Variants of a minibinder against SlyB

The target was the SlyB protein from Bacteroidota.

Target sequence: MKHSKAFLIASLLIFYASSVFSQKYKTASDTVKLNEEYVSVSNDIAELTSKLTIAKNNMPGYQTKAGDANSDAQSSANASSKQASRATNGDIGDAKNAKKKANKAYSNAQDARDAGNKVKRQDKKIADLNSQLEKKQARLRELDDMKLAIVNKSL

Starting binder sequence: SEISAKELYRRITEALKEIIEALKKGEDDVADALDQKANPLFDEADAGDWSEESKEKFERLADIKMAIWKALREKNPEELEKLMKELD

Structure prediction before any mutation:
């Protein structure tokens, strides 16, 4: 990961320099390939936009589930603590109830952890989709500029 | 040392199978310990820089983990068997 970040930064700088010094589509004979990439990038944007909308629409439900799981974890932890206090009196029935409530409290705590992690993963997914979308939109603008330059030369 | 997405997927899958087997035997304390052991593997899956395909596979495993505990809370052993087959 740390080495990948340094490699990514260096790769982006190399790509930027290549784009500045070498435009891919320059003449009318490039028009077919330019249009093929334009359609491909346009389709990518539509797909990323759809995925981003779905991911954003799902987030409130995940946040609600995490909140409910946290509430359940708190309630079961309180019940477990209360039953543990009763079990110190040596009653076998209270000891069995204390173990049962402790197991439920643990299960609810893990559910809350898992639900919170799902929200975190969804945040990262949305951020990654936004980053990918921004890159594709920038490429589409570059393709528009190349098309205009080719058209202007033919006039 | 970093592990591959394929190996991490295999390790998480095995951990989930072990949790289900312990729950089927009524060994709740064992299942809880196995669940704690699986948490760092899921943390690695969340932190890694994986392909989109691998991320989707890890998300499915995380959803199965949540479904395992839901099936226990609902006393639904048939769902535990279904989840075991989904891990195959």
């Amino acid at each position: 990961m740390k080495h990948s970040k340094a490699f990514l930064i260096a790769s982006l700088l190399i790509f930027y320099a290549s784009s500045v010094f070498s435009q891919k589509y320059k003449t009318a004979s490039d028009t077919v390939k330019l249009n093929e990439e334009y359609v491909s990038v346009s389709n990518d944007i539509a797909e990323l936009t759809s995925k981003l909308t779905i991911a954003k629409n799902n987030m409130p439900g995940y946040q609600t589930k995490a909140g409910d799981a946290n509430s359940d974890a708190q309630s079961s932890a309180n019940a477990s603590s209360k039953q543990a206090s009763r079990a110190t009196n040596g009653d076998i029935g209270d000891a069995k109830n204390a173990k049962k409530k402790a197991n439920k409290a643990y299960s609810n705590a893990q559910d809350a952890r898992d639900a919170g992690n799902k929200v975190k993963r969804q945040d990262k997914k949305i951020a990654d989709l936004n980053s990918q979308l921004e890159k594709k939109q920038a490429r589409l603008r570059e393709l528009d500029d190349m098309k205009l330059a080719i058209v202007n030369k033919s006039l | 040392s970093e592990i591959s997405a394929k190996e991490l997927y295999r390790r998480i899958t095995e951990a989930l199978k072990e949790i289900i087997e312990a729950l089927k035997k009524g060994e709740d304390d064992v299942a809880d310990a196995l669940d704690q052991k699986a948490n760092p593997l899921f943390d690695e899956a969340d932190a890694g820089d994986w392909s989109e395909e691998s991320k989707e596979k890890f998300e499915r495993l995380a959803d199965i983990k949540m479904a395992i505990w839901k099936a226990l809370r609902e006393k639904n052993p048939e769902e535990l068997e279904k989840l075991m087959k989904e891990l195959d």

Nothing was measured at the bench; all structures and outcomes here are computed predictions.

Step 1. With Asp32 to Thr, Glu52 to Leu and Leu72 to Trp in the binder, binding was expected to increase relative to the starting design. Trp72 lay against target Asn103 and Ser107, where leucine had made no lasting contact. Leu52 removed a negative charge near target Asp128, while Thr32 kept the packing and backbone hydrogen bond with target Tyr106. Added surface or reduced repulsion may have helped. This variant became the reference, the design on which changes were made and against which they were judged.

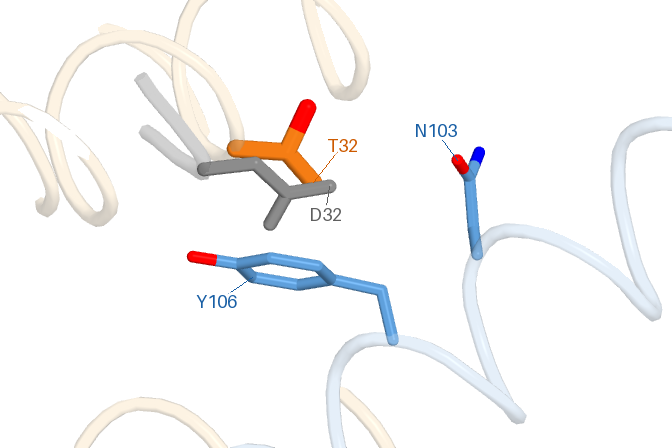
Binder Asp32 to Thr beside target Asn103 and Tyr106, with the old side chain gray, the new one orange and target residues blue. In every panel, a dashed line is a polar contact in that particular model; the discussion ignores those that don't recur across predictions.

Step 2. Once Asp49 to Lys, Lys65 to Tyr and Met66 to Ile were in the binder, predicted affinity was far lower. Lys65 and Met66 had both rested on target Asp114, the lysine forming a salt bridge that tyrosine cannot make. Asp49, in a loop, had no regular partner. The variant could not be placed reliably on the target, so its contacts were unknown.

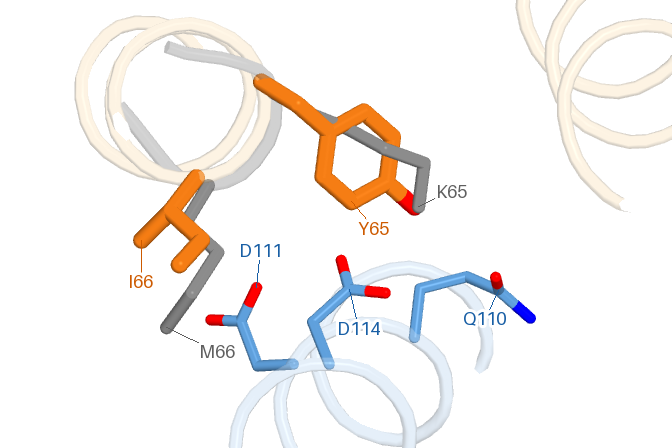
Binder Met66 to Ile and Lys65 to Tyr, overlaid on the reference pose near target Gln110, Asp111 and Asp114.

Step 3. The binder received Thr32 to Ile, Gln36 to Glu and Lys65 to Arg, and the computed outcome was a steep decline in binding. The first two positions had leaned on target Tyr106, and the third had paired with target Asp114. No dependable bound structure emerged. A charge beside the aromatic ring or a bulkier base may have fitted poorly.

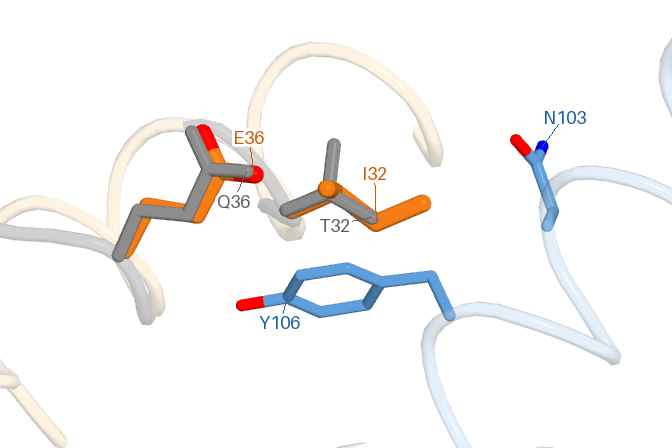
Binder Thr32 to Ile and Gln36 to Glu, with target Asn103 and Tyr106.

Step 4. Against the reference, Glu59 to Gln with Arg73 to Lys was predicted to lose heavily on binding. Binder Glu59 had bridged target Lys118 and Arg121, while Arg73 had engaged target Ser107 and Asp111. Glutamine lacks the charge, and lysine offers fewer hydrogen bond donors than arginine, but the variant's placement was too uncertain to show which mattered.

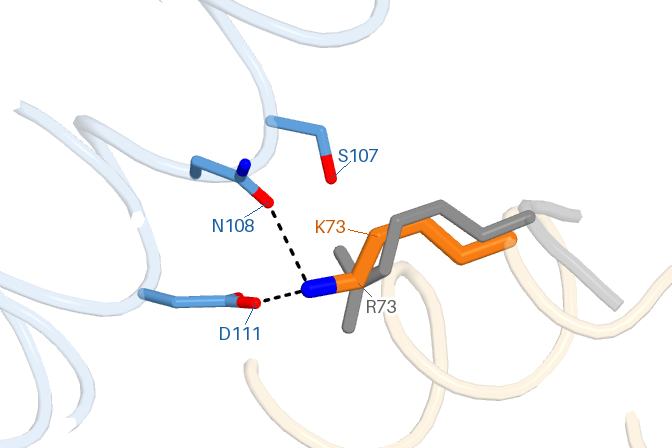
Binder Arg73 to Lys, with target Ser107, Asn108 and Asp111.

Step 5. If Asn39 to Asp, Asp63 to Arg and Trp72 to Tyr were made, binding would, by prediction, be severely compromised. In the reference, Asn39 had hydrogen bonded to target Gln110 and Arg113, Asp63 had paired with target Lys118, and Trp72 had covered target Asn103 and Ser107. No trustworthy complex was obtained, although reversing the charge opposite a lysine was a plausible cost.

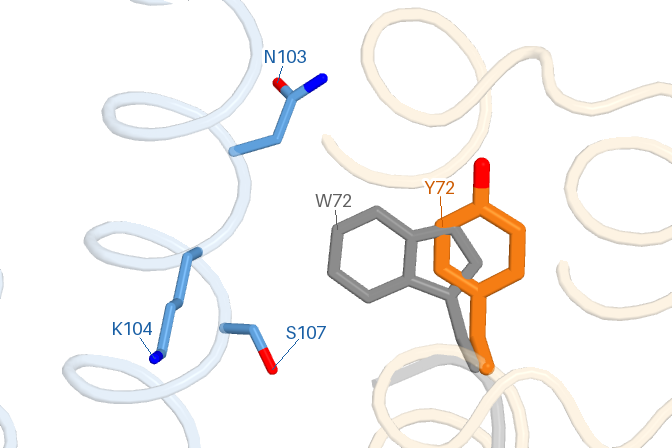
Binder Trp72 to Tyr, overlaid on the reference pose near target Asn103, Lys104 and Ser107.

Step 6. For the variant with Asn39 to Asp and Trp69 to Arg, binding was expected to increase. Binder Trp69 had lain on target Tyr106 and Ser107. Arg69 ran along Ser107 and Gln110 and formed salt bridges with target Asp111 and Asp114, apparently a better match for this acidic patch. Asp39 gained a salt bridge to target Arg113 but sat near the like charge of Asp114. The variant became the reference, and it suggested that Asp39 alone had not caused the loss in step 5.

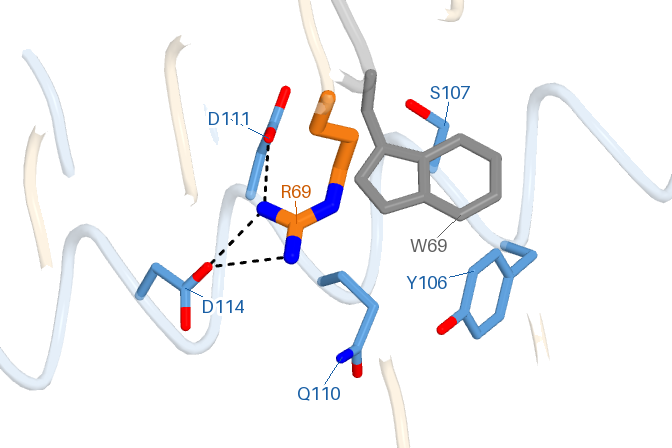
Binder Trp69 to Arg, with target Tyr106, Ser107, Gln110, Asp111 and Asp114.

Step 7. With Glu59 to Trp, Arg69 to Asn and Arg73 to Asn in the sequence, modelled affinity was much lower. Trp59 touched target Lys125 instead of pairing with Lys118 and Arg121. Asn69 hydrogen bonded to target Asp114, and Asn73 to target Ser107 and Asp111. All three positions had given up salt bridges, for which neutral contacts seemed a poor substitute.

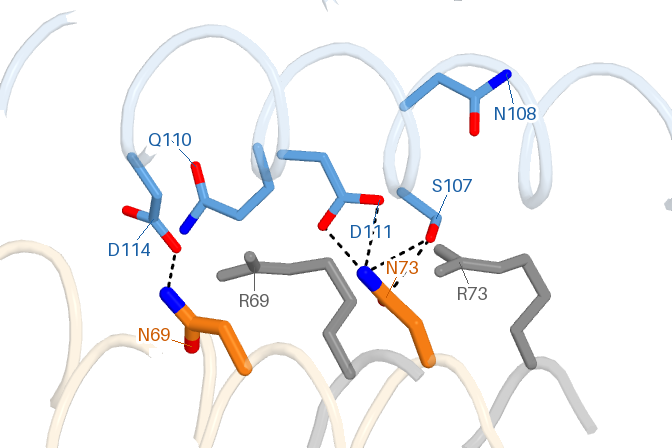
Binder Arg69 to Asn and Arg73 to Asn, with target Ser107, Asp111 and Asp114.

Step 8. The changes were Asp39 to Pro, Leu52 to Val and Asp63 to Ala, and the predicted result was a sharp fall in binding. They removed the acids paired with target Arg113 and Lys118, whereas Leu52 had only grazed the target. Proline may also have distorted the binder's second helix, though no reliable bound arrangement was available to show this.

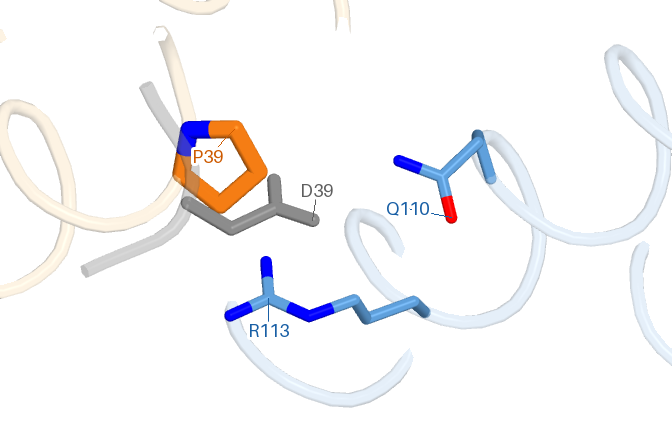
Binder Asp39 to Pro, with target Gln110 and Arg113.

Step 9. Against the reference, Thr32 to Ile, Asp39 to Asn and Leu52 to Glu together won on predicted binding. Ile32 stayed against target Tyr106 and recovered a backbone hydrogen bond lost in step 6. Asn39 traded the salt bridge with target Arg113 for a hydrogen bond and removed the like charge beside target Asp114. Glu52 again lay near target Asp128, so that repulsion appeared tolerable. Elsewhere, binder Arg69 gained a hydrogen bond to the backbone of target Gln110. This variant became the reference.

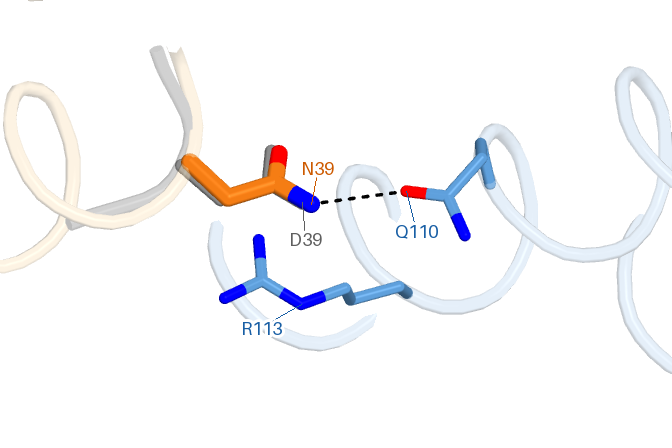
Binder Asp39 to Asn, with target Gln110 and Arg113.

Step 10. Were Ala33 to Glu, Gln36 to Gly and Met66 to Ser made, binding would be expected to suffer. Position 33 remained out of steady contact. Gly36 exchanged packing on target Tyr106 for a backbone hydrogen bond, and Ser66 hydrogen bonded to target Asp114 where methionine had packed. Binder Lys65 also lost its salt bridge to Asp114. The smaller residues probably gave up useful contact surface.

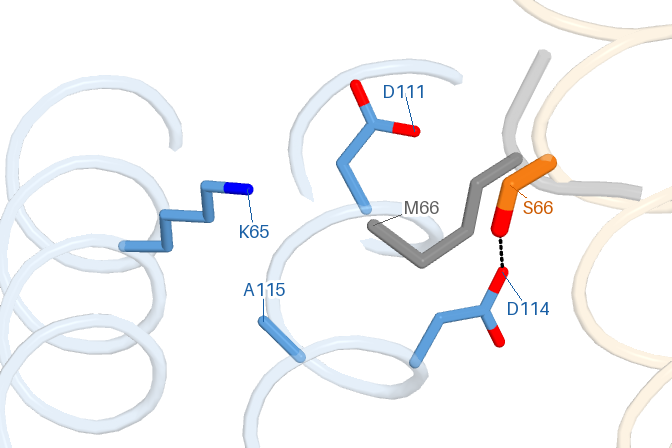
Binder Met66 to Ser, with target Asp111, Asp114 and Ala115.

Step 11. With Asp28 to Tyr, Glu59 to Gln and Arg73 to Tyr, binding was expected to decrease greatly. Position 28 lost a marginal contact with target Asn103, and Gln59 only brushed target Lys118 and Arg121. Tyr73 lay against target Lys104 and Ser107 and hydrogen bonded to Ser107, Asn108 and Asp111. Even this broad set of contacts apparently failed to replace the salt bridges of Glu59 and Arg73.

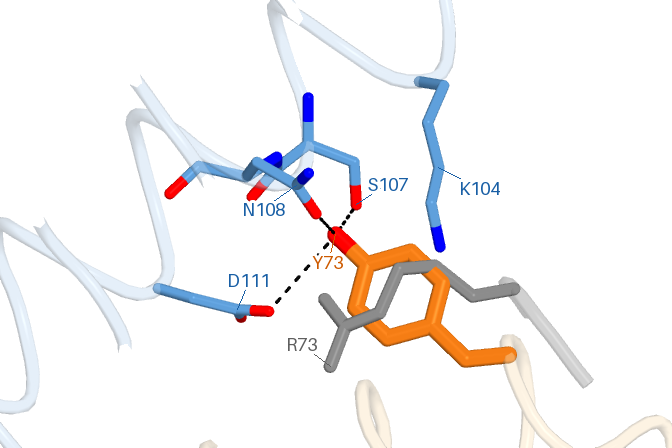
Binder Arg73 to Tyr, with target Lys104, Ser107, Asn108 and Asp111.

Step 12. Once Asp35 to Leu and Arg69 to Lys were in place, computed affinity was far lower. Leu35 scarcely reached target Tyr106, to which aspartate had hydrogen bonded. Lys69 kept the salt bridges to target Asp111 and Asp114 but lost arginine's hold on Gln110. Binder Trp72 also left target Asn103 and Tyr106. Preserving the charge at position 69 was evidently not enough in this pair.

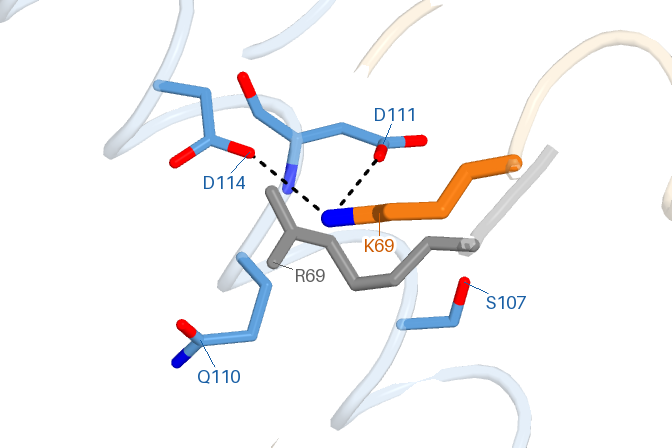
Binder Arg69 to Lys, with target Ser107, Gln110, Asp111 and Asp114.

Step 13. The binder took Asp28 to Thr, Glu52 to Asp and Met66 to Arg, and the modelled outcome was a large decline in binding. Position 28 still only skimmed target Asn103, and Asp52 had no steady partner. Arg66 rested on target Asp114 as methionine had, but brought positive charge close to target Lys118 and Arg121. That repulsion was the likeliest cost, though it was not isolated.

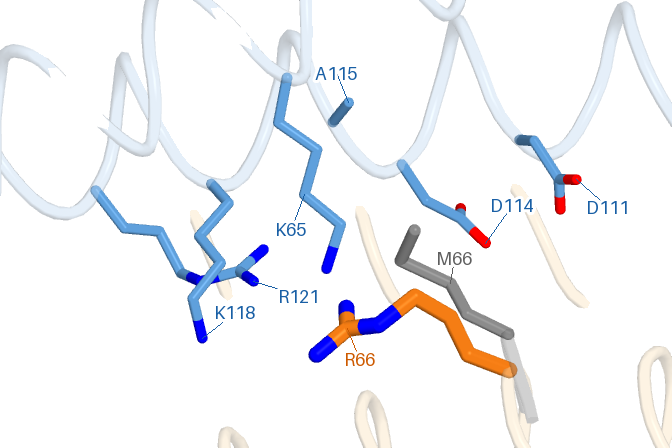
Binder Met66 to Arg, with target Asp114, Lys118 and Arg121.

Step 14. Against the reference, Arg69 to Glu with Arg73 to Lys lost on predicted binding. Glu69 hydrogen bonded to target Ser107 but forfeited arginine's salt bridges and faced the like charge of target Asp111. Lys73 kept its own bridge to Asp111 and hydrogen bonded to target Asn108. The contacts did not explain why a variant with a reversed charge lost less than that of step 12.

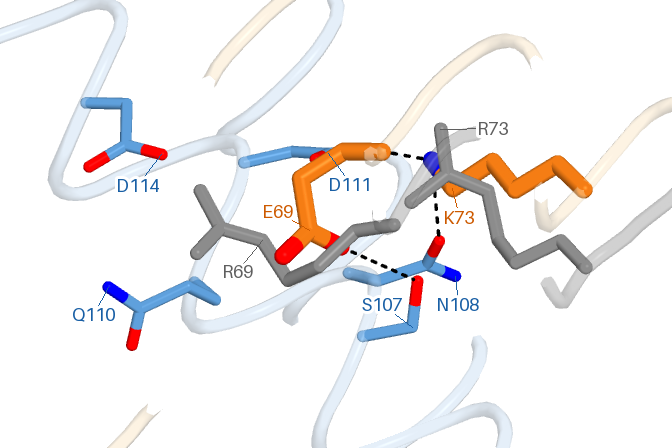
Binder Arg69 to Glu and Arg73 to Lys, with target Ser107, Asn108, Gln110, Asp111 and Asp114.

Step 15. If Asp46 to Leu and Glu59 to Tyr were made, predicted binding would be badly weakened. Both acids had paired with target Arg121, and Glu59 with Lys118 as well. Leu46 instead nestled against target Asn117, Lys120 and Arg121, and Tyr59 lay on Arg121. This basic patch seemed to prefer opposite charge to nonpolar cover.

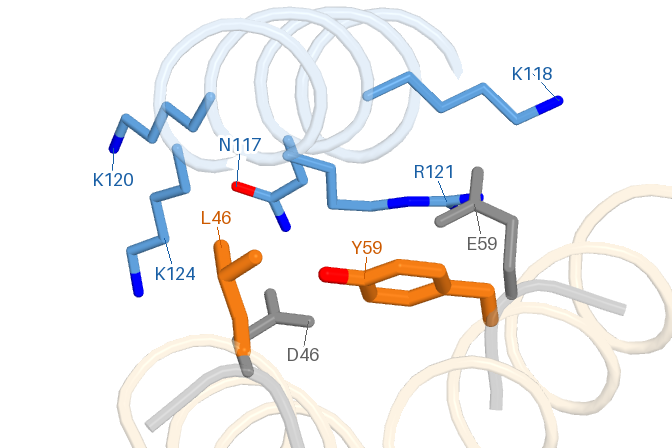
Binder Asp46 to Leu and Glu59 to Tyr, with target Asn117, Lys118, Lys120 and Arg121.

Step 16. For Asp35 to Ile with Glu59 to Tyr, binding was expected to fall far below the reference. Ile35 touched target Tyr106 and Gln110 but could not make aspartate's hydrogen bond, and Tyr59 again replaced salt bridges with packing on target Arg121. Binder Arg69 also lost its bonds to target Gln110 and Asp114, so the damage may have spread beyond the changed sites.

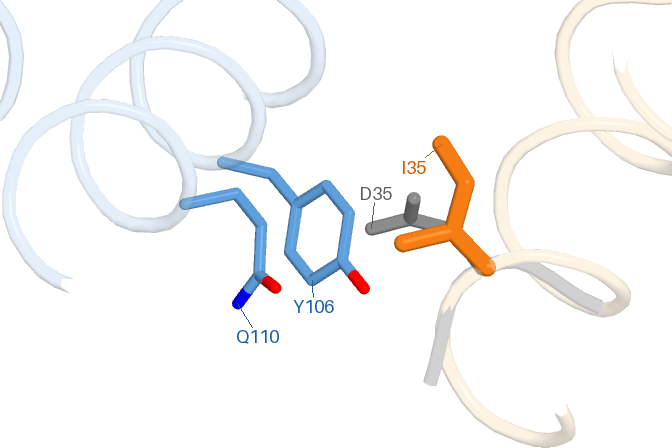
Binder Asp35 to Ile, with target Tyr106 and Gln110.

Step 17. Once Glu52 to Ile and Arg69 to Pro were introduced, predicted affinity was lower. Ile52 removed the like charge near target Asp128 and just reached Gln132. Pro69 met target Asp111 and made a backbone hydrogen bond to Ser107, but arginine's salt bridges were gone, as was that between binder Glu59 and target Arg121. These losses probably outweighed any relief at position 52.

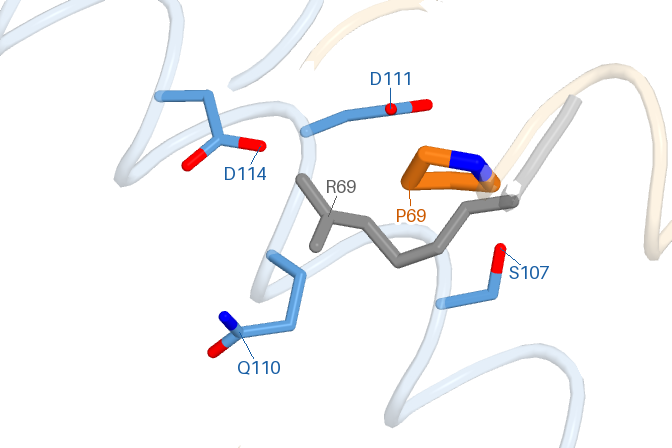
Binder Arg69 to Pro, with target Ser107, Gln110, Asp111 and Asp114.

Step 18. The changes were Asp29 to Asn and Asp46 to Thr, and the computed result was a large drop in binding. Asn29 lost the salt bridge to target Lys99 and found no replacement. Thr46 stayed against target Arg121, with a hydrogen bond in place of the salt bridge, and added a backbone hydrogen bond to target Lys124. Neutral polar groups again seemed unable to stand in for acids.

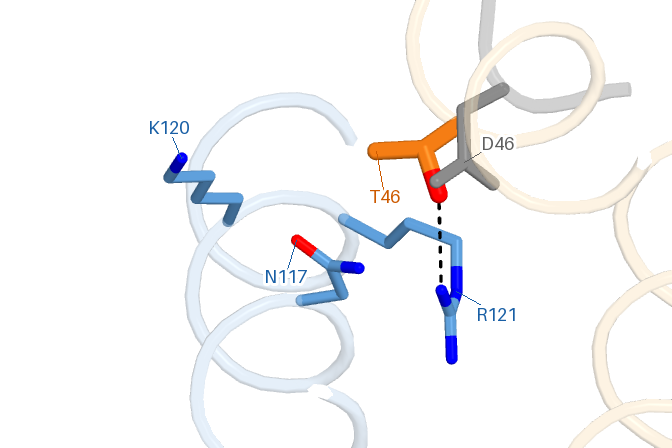
Binder Asp46 to Thr, with target Asn117, Lys120 and Arg121.

The best design overall was the variant from step 9. Its net changes from the start were Asp32 to Ile, Trp69 to Arg and Leu72 to Trp. It was predicted to bind far better than the starting design, through a confidently modelled interface.

Final binder sequence: SEISAKELYRRITEALKEIIEALKKGEDDVAIALDQKANPLFDEADAGDWSEESKEKFERLADIKMAIRKAWREKNPEELEKLMKELD

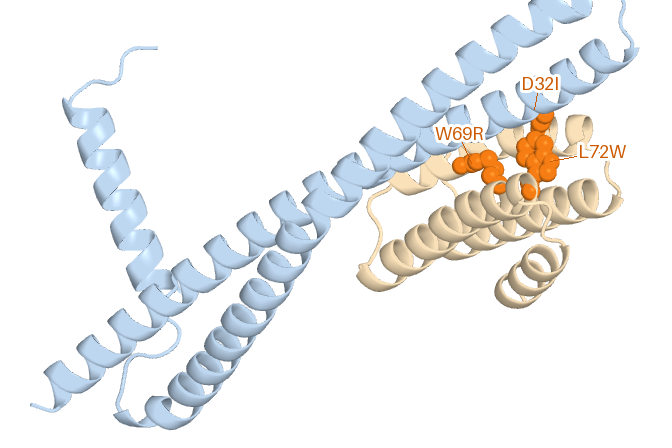
The whole final complex, with the target pale blue, the binder pale orange and side chains that differ from the start as orange spheres.

The predictions favored a binder whose second and third helices matched the charges along a helical face of the target. Binder acids met target bases: Asp29 with Lys99, Asp43 (never varied) with Arg113, and Asp46, Glu59 and Asp63 with the patch formed by Lys118 and Arg121. Binder Lys65, Arg69 and Arg73 answered target Asp111 and Asp114, with the arginines adding hydrogen bonds and packing. Around target Tyr106, the preferred binder residues were Ile32, Gln36 and Trp72 for packing and Asp35 for a hydrogen bond. Uncharged binder Asn39 and Met66 sat where the target's acids and bases adjoined, while position 52 appeared tolerant.

Because changes always came in groups, these assignments to single positions remained inferences. The predictions weighed against variants that removed the acids at binder positions 29, 35, 46, 59 or 63, replaced the favored bases at 65, 69 or 73, put a positive charge at 66, or introduced proline into the contacting helices. On this target, new packing or neutral hydrogen bonds rarely made up for a lost salt bridge.